User: This site mixes acidic side chains with exposed loop backbone and offers little hydrophobic surface. How can a nanobody grip something that water already solvates so well? The target is a bacterial carrier domain-containing protein.

Target sequence: MDTQTILDQLSLIFQEILKRDNIALTSETTAQDVEGWNSLTNMLLISRIEKEFNVHFTFRDIVRFKNVGDICSAILTKTK

Starting nanobody: QVQLVESGGGVVQPGRSLRLSCAASGFTPSITSGGWYRQAPGKQRELVARINLRSGITNYADSVKGRFTISRDNSKNTMYLQMNSLKPEDTAVYYCAAIEKLSPSDSRYHWGQGTQVTVSS

Here is the predicted structure of the unmutated complex.
Amino acid sequence: MDTQTILDQLSLIFQEILKRDNIALTSETTAQDVEGWNSLTNMLLISRIEKEFNVHFTFRDIVRFKNVGDICSAILTKTK
Amino acid sequence: QVQLVESGGGVVQPGRSLRLSCAASGFTPSITSGGWYRQAPGKQRELVARINLRSGITNYADSVKGRFTISRDNSKNTMYLQMNSLKPEDTAVYYCAAIEKLSPSDSRYHWGQGTQVTVSS
């Protein structure tokens, strides 16, 4: 699995949870770039991502995410 | 304004082929990739195939590798999905997509209206 495949899947998850079908993520996308991505929806997004990729994010993982690229890296590490 | 119109869907028997077309208009240089997605009843929309419009590099879902081929004709702003050896599980609404990169951190999907593909005897 590569980063672009993860970005495609994350984009679909974001579209589902945030109810906007035009969301396309890049590795540099941050919460301020995405309307509706706030502390409440972040926990919904994290939970849905954990289910999709069958991974677990610790509190330390979550507080370290600065952008979508960090999420992709964590997924890659946890699915090796 | 980016507009995408799919065509070529229909009802076919298992083992047959279909070719989907996606006619695009309003493309700007910021459109960097295109793709085909599908959504079966009761399922989440999923990637089928993607193509980088500059490099030509393609990516496919495992379920369609070796059977489906994405391609494009830049002179006509048209993207294609050749679907060979169709199976009942390929039944879905197929959506053409374009991805616009507005900045390093801001991208957007543009979606077509969808075309139905039904594979049944």

Expert: It has to replace that water with well-matched polar contacts and close packing. All structures and outcomes here are model predictions, untested by experiment. Numbering runs sequentially along each chain, with no antibody scheme. Each round changes the nanobody's parent sequence, meaning the best design so far.

User: What does N59→R + S107→D do?

Expert: N59 in CDR2 grazes target D2 and T5, while S107 in CDR3 rests against target A24. The pair ranks lower, and no reliable binding pose emerges. Either new charge could be responsible.

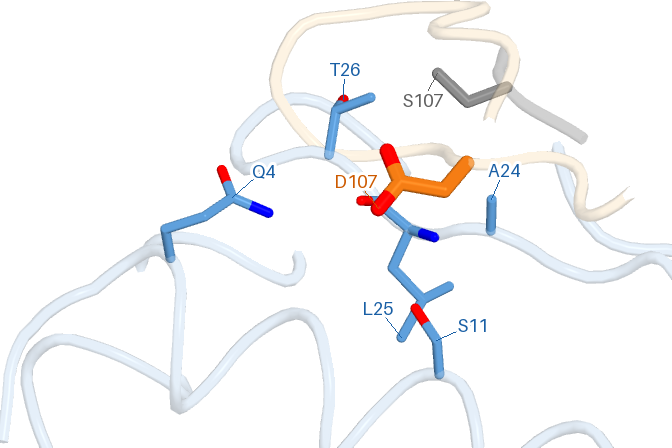
S107→D overlaid on the parent's pose, with the old side chain gray, the new one orange, and target Q4, S11, A24, L25 and T26 blue. Dashes in these pictures mark polar contacts in a single prediction; some don't hold up in repeat predictions, and the text doesn't count them.

User: And S107→W alone?

Expert: This replaces the same serine beside target A24. The predicted effect is negative. The variant's placement is uncertain, but an indole may be too bulky this close to the target loop.

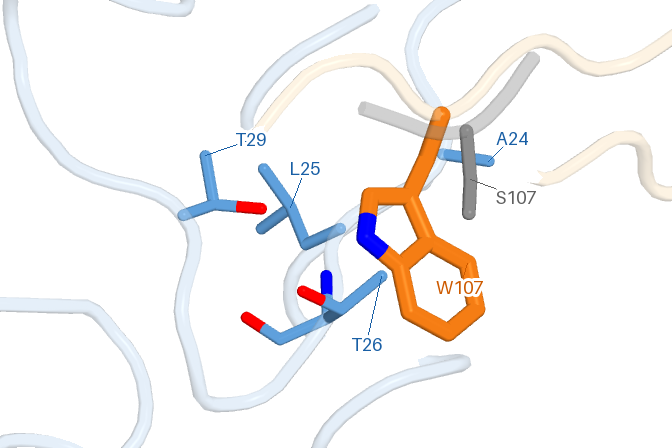
S107→W overlaid on the parent's pose, with target A24, L25, T26 and T29.

User: How about S105→N + R108→V?

Expert: S105 lies against target E28 and hydrogen-bonds to D33, with a backbone hydrogen bond to T29. R108 brushes target N22 and A24. The variant ranks lower and has no dependable pose, so its contacts cannot explain the drop.

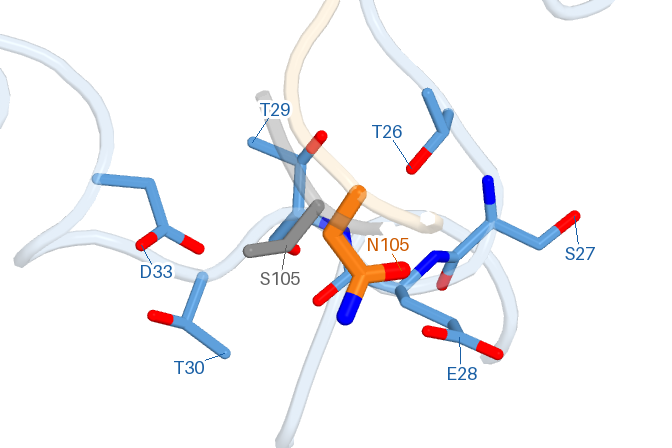
S105→N overlaid on the parent's pose, near target E28, T29 and D33.

User: What happens with S105→K + S107→G?

Expert: S105 meets target E28, T29 and D33, and S107 meets target A24. This round ranks far higher and supplies the new parent sequence. K105 packs against target E28 and D33 and keeps the backbone bond to T29. G107 forms a backbone-to-backbone hydrogen bond with target A24. Nearby, binder R108 settles against target N22, while binder Y109 loses contact with target I23. Glycine may let the backbones approach, and lysine may suit its acidic neighbours, but this round cannot divide the credit.

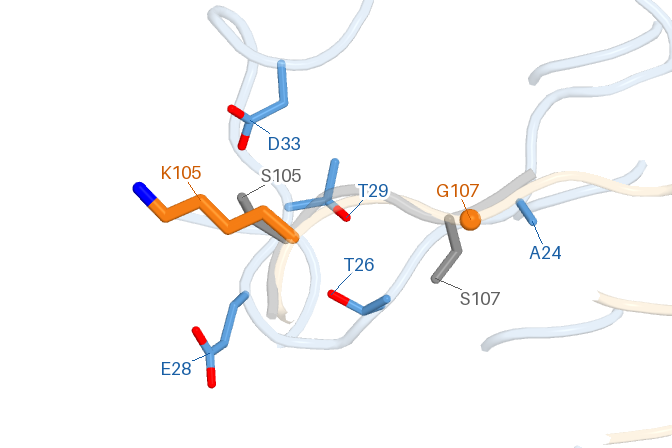
S105→K + S107→G, with target A24, T26, E28, T29 and D33.

User: What about G107→E?

Expert: G107 holds the main-chain bond to target A24. The predicted effect is strongly negative, with no trustworthy pose. Glutamate probably crowds that close approach, and it brings negative charge to an acidic target.

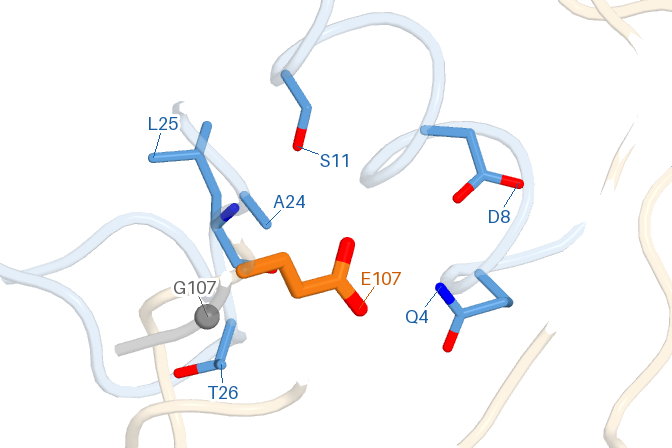
G107→E overlaid on the parent's pose, with target residues including D8, S11 and A24.

User: How does P104→N + Y109→S fare?

Expert: P104 makes a backbone hydrogen bond to target T26. Y109 lies across target S11, N22 and A24 and pairs its backbone with that of N22. The variant ranks far lower and cannot be placed confidently. Losing the aromatic surface, proline's stiffness, or both could explain it.

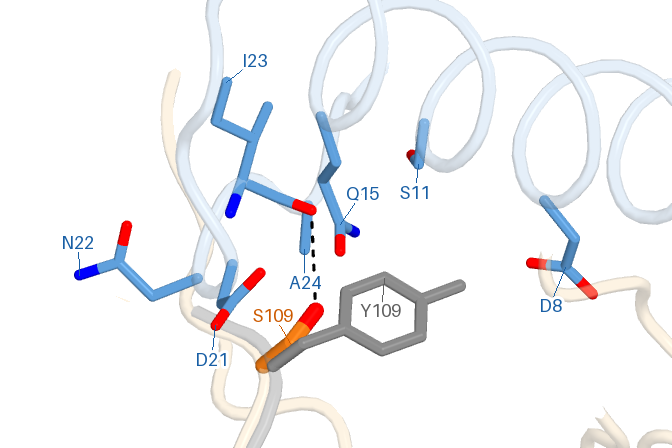
Y109→S, with target residues including S11, N22, I23 and A24.

User: And G107→F + R108→Q?

Expert: G107 bonds to the backbone of target A24, and R108 leans on target N22. The pair has a large negative predicted effect, leaving the pose unresolved. A phenyl ring plausibly obstructs the backbone pairing, though losing arginine may contribute.

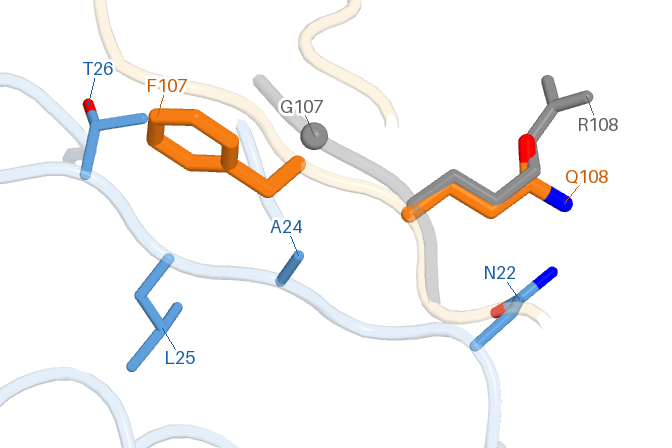
G107→F + R108→Q overlaid on the parent's pose, with target N22, A24, L25 and T26.

User: What does G107→M give?

Expert: The contact at stake is again glycine's bond to target A24. Methionine ranks far lower, with no reliable pose. Since it is flexible and uncharged, side-chain bulk looks like the problem it shares with glutamate.

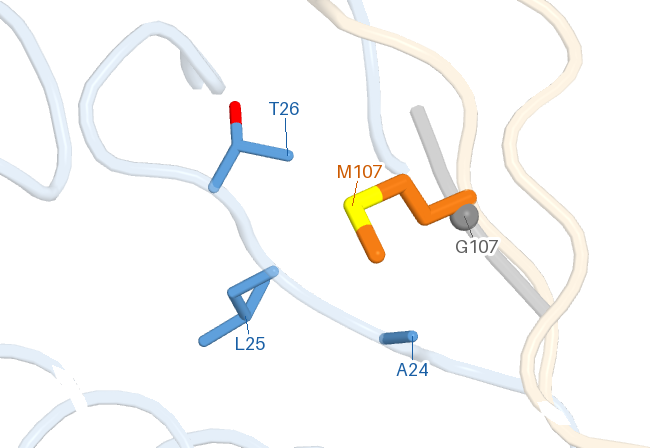
G107→M, with target A24, L25 and T26.

User: What about R50→G?

Expert: R50 in CDR2 packs against Q4 and D8 on a target helix and forms a salt bridge with D8. The predicted effect is strongly negative, and the complex has no well-defined arrangement. Glycine can supply neither the charge nor the packing, which suggests that arginine anchors this side of the interface.

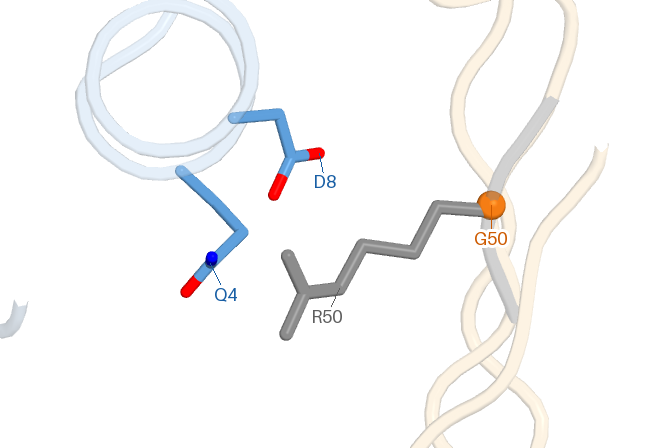
R50→G overlaid on the parent's pose, with target Q4 and D8.

User: How does Y109→F compare?

Expert: Y109 touches target S11, N22 and A24, with a backbone bond to N22. Phenylalanine ranks higher and joins the parent sequence. It keeps that bond and the packing on target N22 and A24, but no longer contacts S11. Binder framework residue Y37 gains a hydrogen bond to target D8. The ring seems to be the useful part, and removing the hydroxyl may avoid the cost of partly burying a polar group.

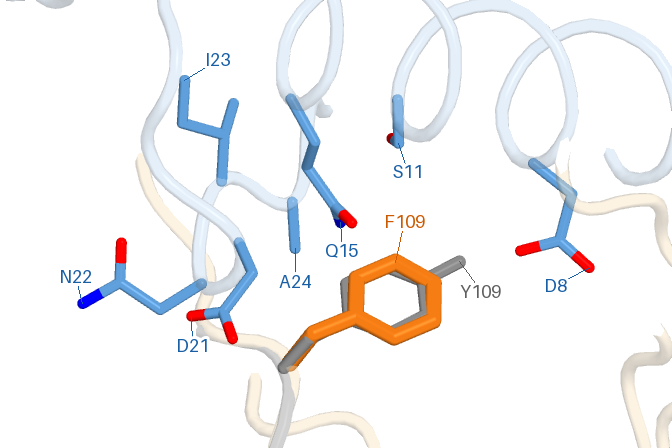
Y109→F, with target residues including D8, S11, N22 and A24.

User: And D106→L?

Expert: D106 in CDR3 only skims target A24, T26 and T29. The predicted effect is positive, so leucine is carried forward. L106 lightly touches those same target residues plus D33 and V34, and binder F109 gains packing against target I23. With such light contact, the benefit may come from removing a negative charge near an acidic surface more than from burying leucine.

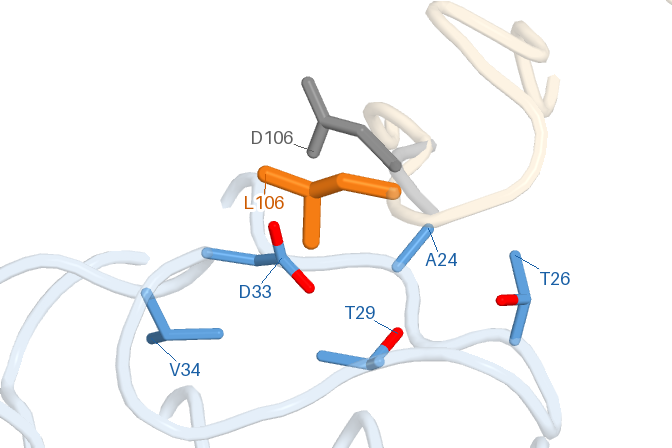
D106→L, with target A24, T26, T29, D33 and V34.

User: What follows from R50→H + R108→N?

Expert: R50 contacts target Q4 and forms the salt bridge with D8, while R108 rests on target N22. The variant ranks far lower. H50 packs against target Q4, T5 and D8 and hydrogen-bonds to the latter two, and N108 still meets target N22. However, the salt bridge is gone, as is the bond from binder Y37 to target D8. A mostly neutral histidine probably cannot replace the charge pair, consistent with R50→G, although the change at 108 may share the blame.

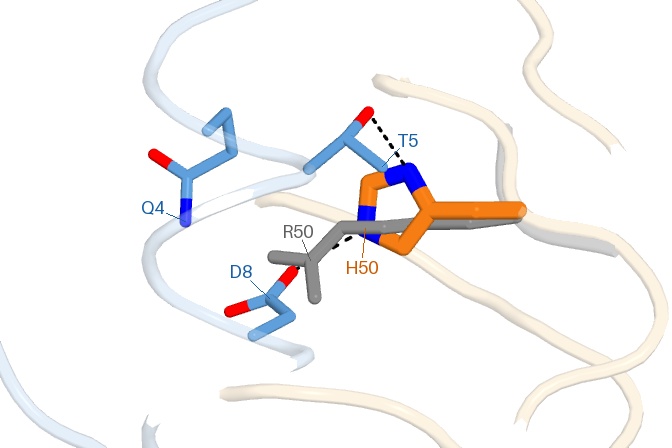
R50→H, with the parent overlaid on the new pose beside target Q4, T5 and D8.

User: How about I99→L + K105→F?

Expert: I99 in CDR3 has only glancing contact with target A24. K105 lies against target E28 and D33, with its backbone bond to T29. Here the predicted effect is negative. Both replacements keep those contacts, but binder F109 loses its packing on target I23. Phenylalanine may suit the acidic patch poorly, or leucine may shift the binder loop; the contacts do not settle which.

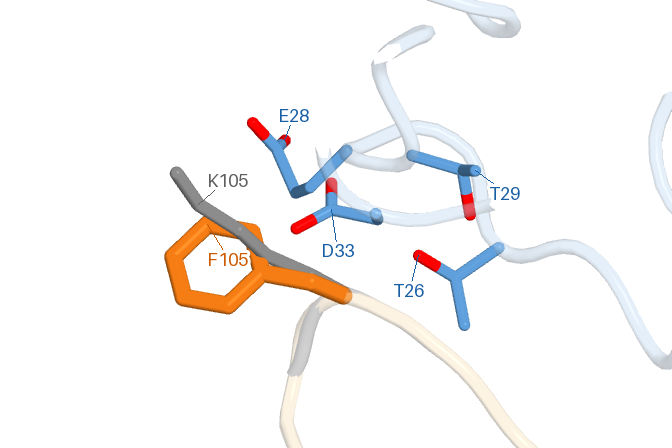
K105→F, with target T26, E28, T29 and D33.

User: What does K105→S do?

Expert: Lysine's partners are again target E28, T29 and D33. Serine ranks about level, so the parent sequence keeps lysine. S105 retains the packing on target E28 and the backbone bond to T29, and it hydrogen-bonds to D33. Binder L47 also picks up target T5. The positive charge appears dispensable, which points to S107→G as the likelier source of the earlier joint gain.

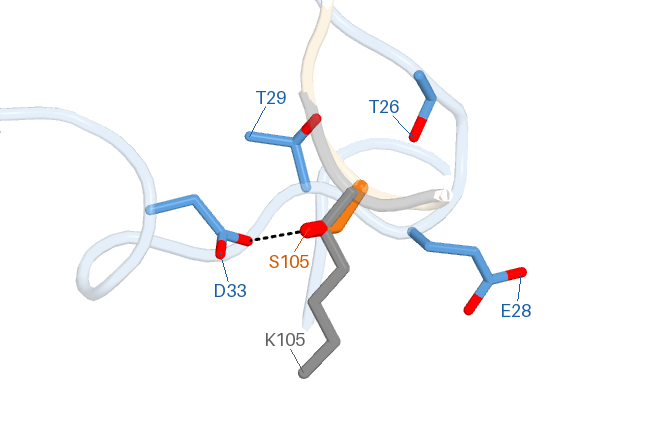
K105→S, with target T26, E28, T29 and D33.

User: And S103→L?

Expert: S103 in CDR3 just reaches target T26. Leucine ranks lower and makes no persistent target contact. So small a contact loss explains little, though a hydrophobic group left in solvent or an altered loop shape could be the cost.

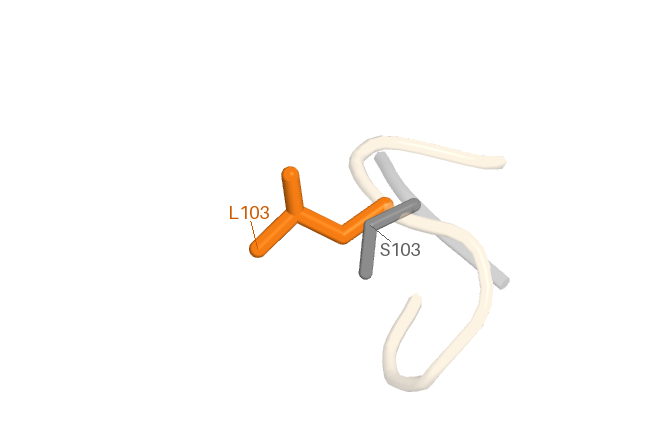
S103→L, with no target residue near enough to be drawn.

User: What happens with K105→A?

Expert: K105 sits against target E28 and D33 and has the backbone bond to T29. The predicted effect is roughly neutral, and lysine stays. Alanine gives up target D33 but preserves the other contacts, suggesting that backbone placement matters more here than a long side chain.

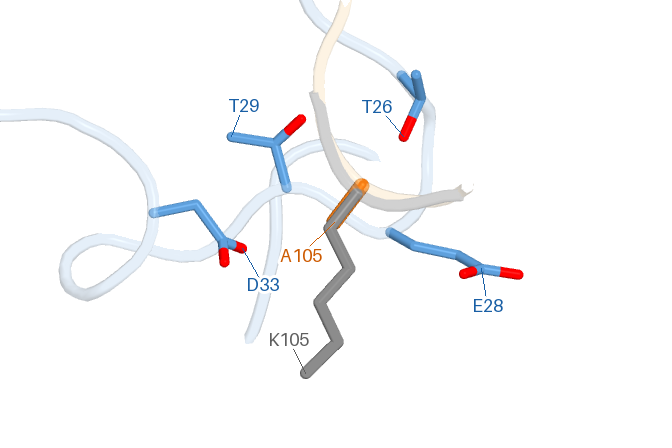
K105→A, with target T26, E28, T29 and D33.

User: How does P104→L fare?

Expert: P104 contributes a backbone hydrogen bond to target T26. The ranking is essentially unchanged, and the parent sequence keeps proline. Leucine makes the same bond, so the proline ring seems unnecessary. That makes Y109→S the stronger suspect in P104→N + Y109→S, without clearing asparagine.

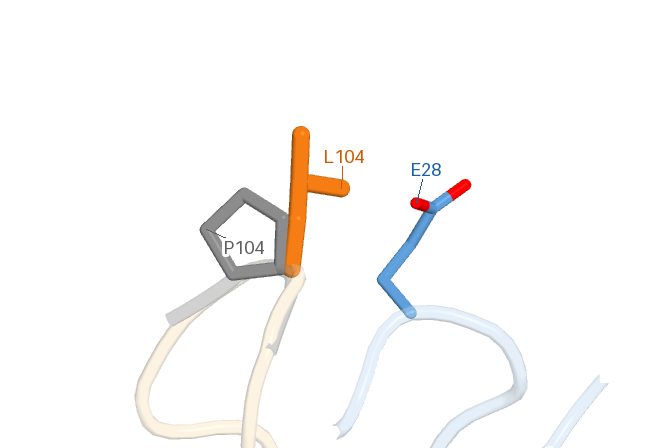
P104→L, with target E28.

User: Which design ranks highest overall?

Expert: The one carrying S105→K + D106→L + S107→G + Y109→F. It ranks far higher than the start, and its interface is predicted with confidence.

Final sequence: QVQLVESGGGVVQPGRSLRLSCAASGFTPSITSGGWYRQAPGKQRELVARINLRSGITNYADSVKGRFTISRDNSKNTMYLQMNSLKPEDTAVYYCAAIEKLSPKLGRFHWGQGTQVTVSS

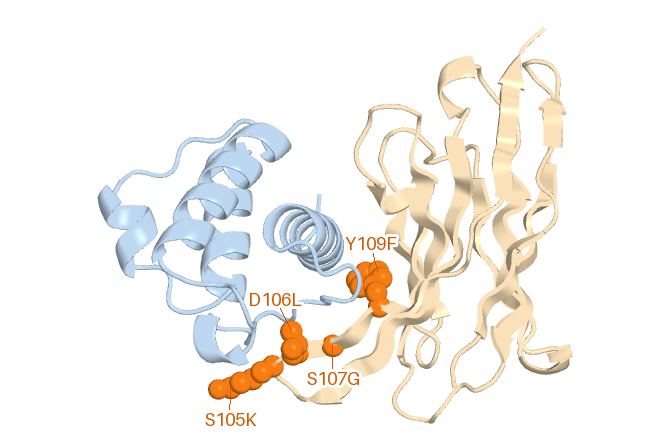
The whole final complex, with the target pale blue, the binder pale orange, and side chains that differ from the start as orange spheres.

User: What does this target want from a binder?

Expert: The predictions favor a CDR3 that lies close along the target's loop, with backbone hydrogen bonds from binder positions 104, 105, 107 and 109 to target T26, T29, A24 and N22, respectively. Glycine is preferred at 107, apparently because it leaves room for that approach. At 109 they favor an aromatic ring over target N22, I23 and A24, with phenylalanine ahead of tyrosine.

Against the helix, they favor arginine at binder position 50, paired with target D8. The modelled framework adds Y37 on target D8 and L12, L47 on target D8, and W111 on target L12 and D21, though no round tests alternatives there.

Elsewhere in the binder, leucine is preferred to aspartate at 106, position 104 accepts proline or leucine, and 105 accepts lysine, serine or alanine. The predictions argue against adding a side chain at 107, giving up the salt bridge at 50, putting leucine at 103 and, less certainly, removing the ring at 109.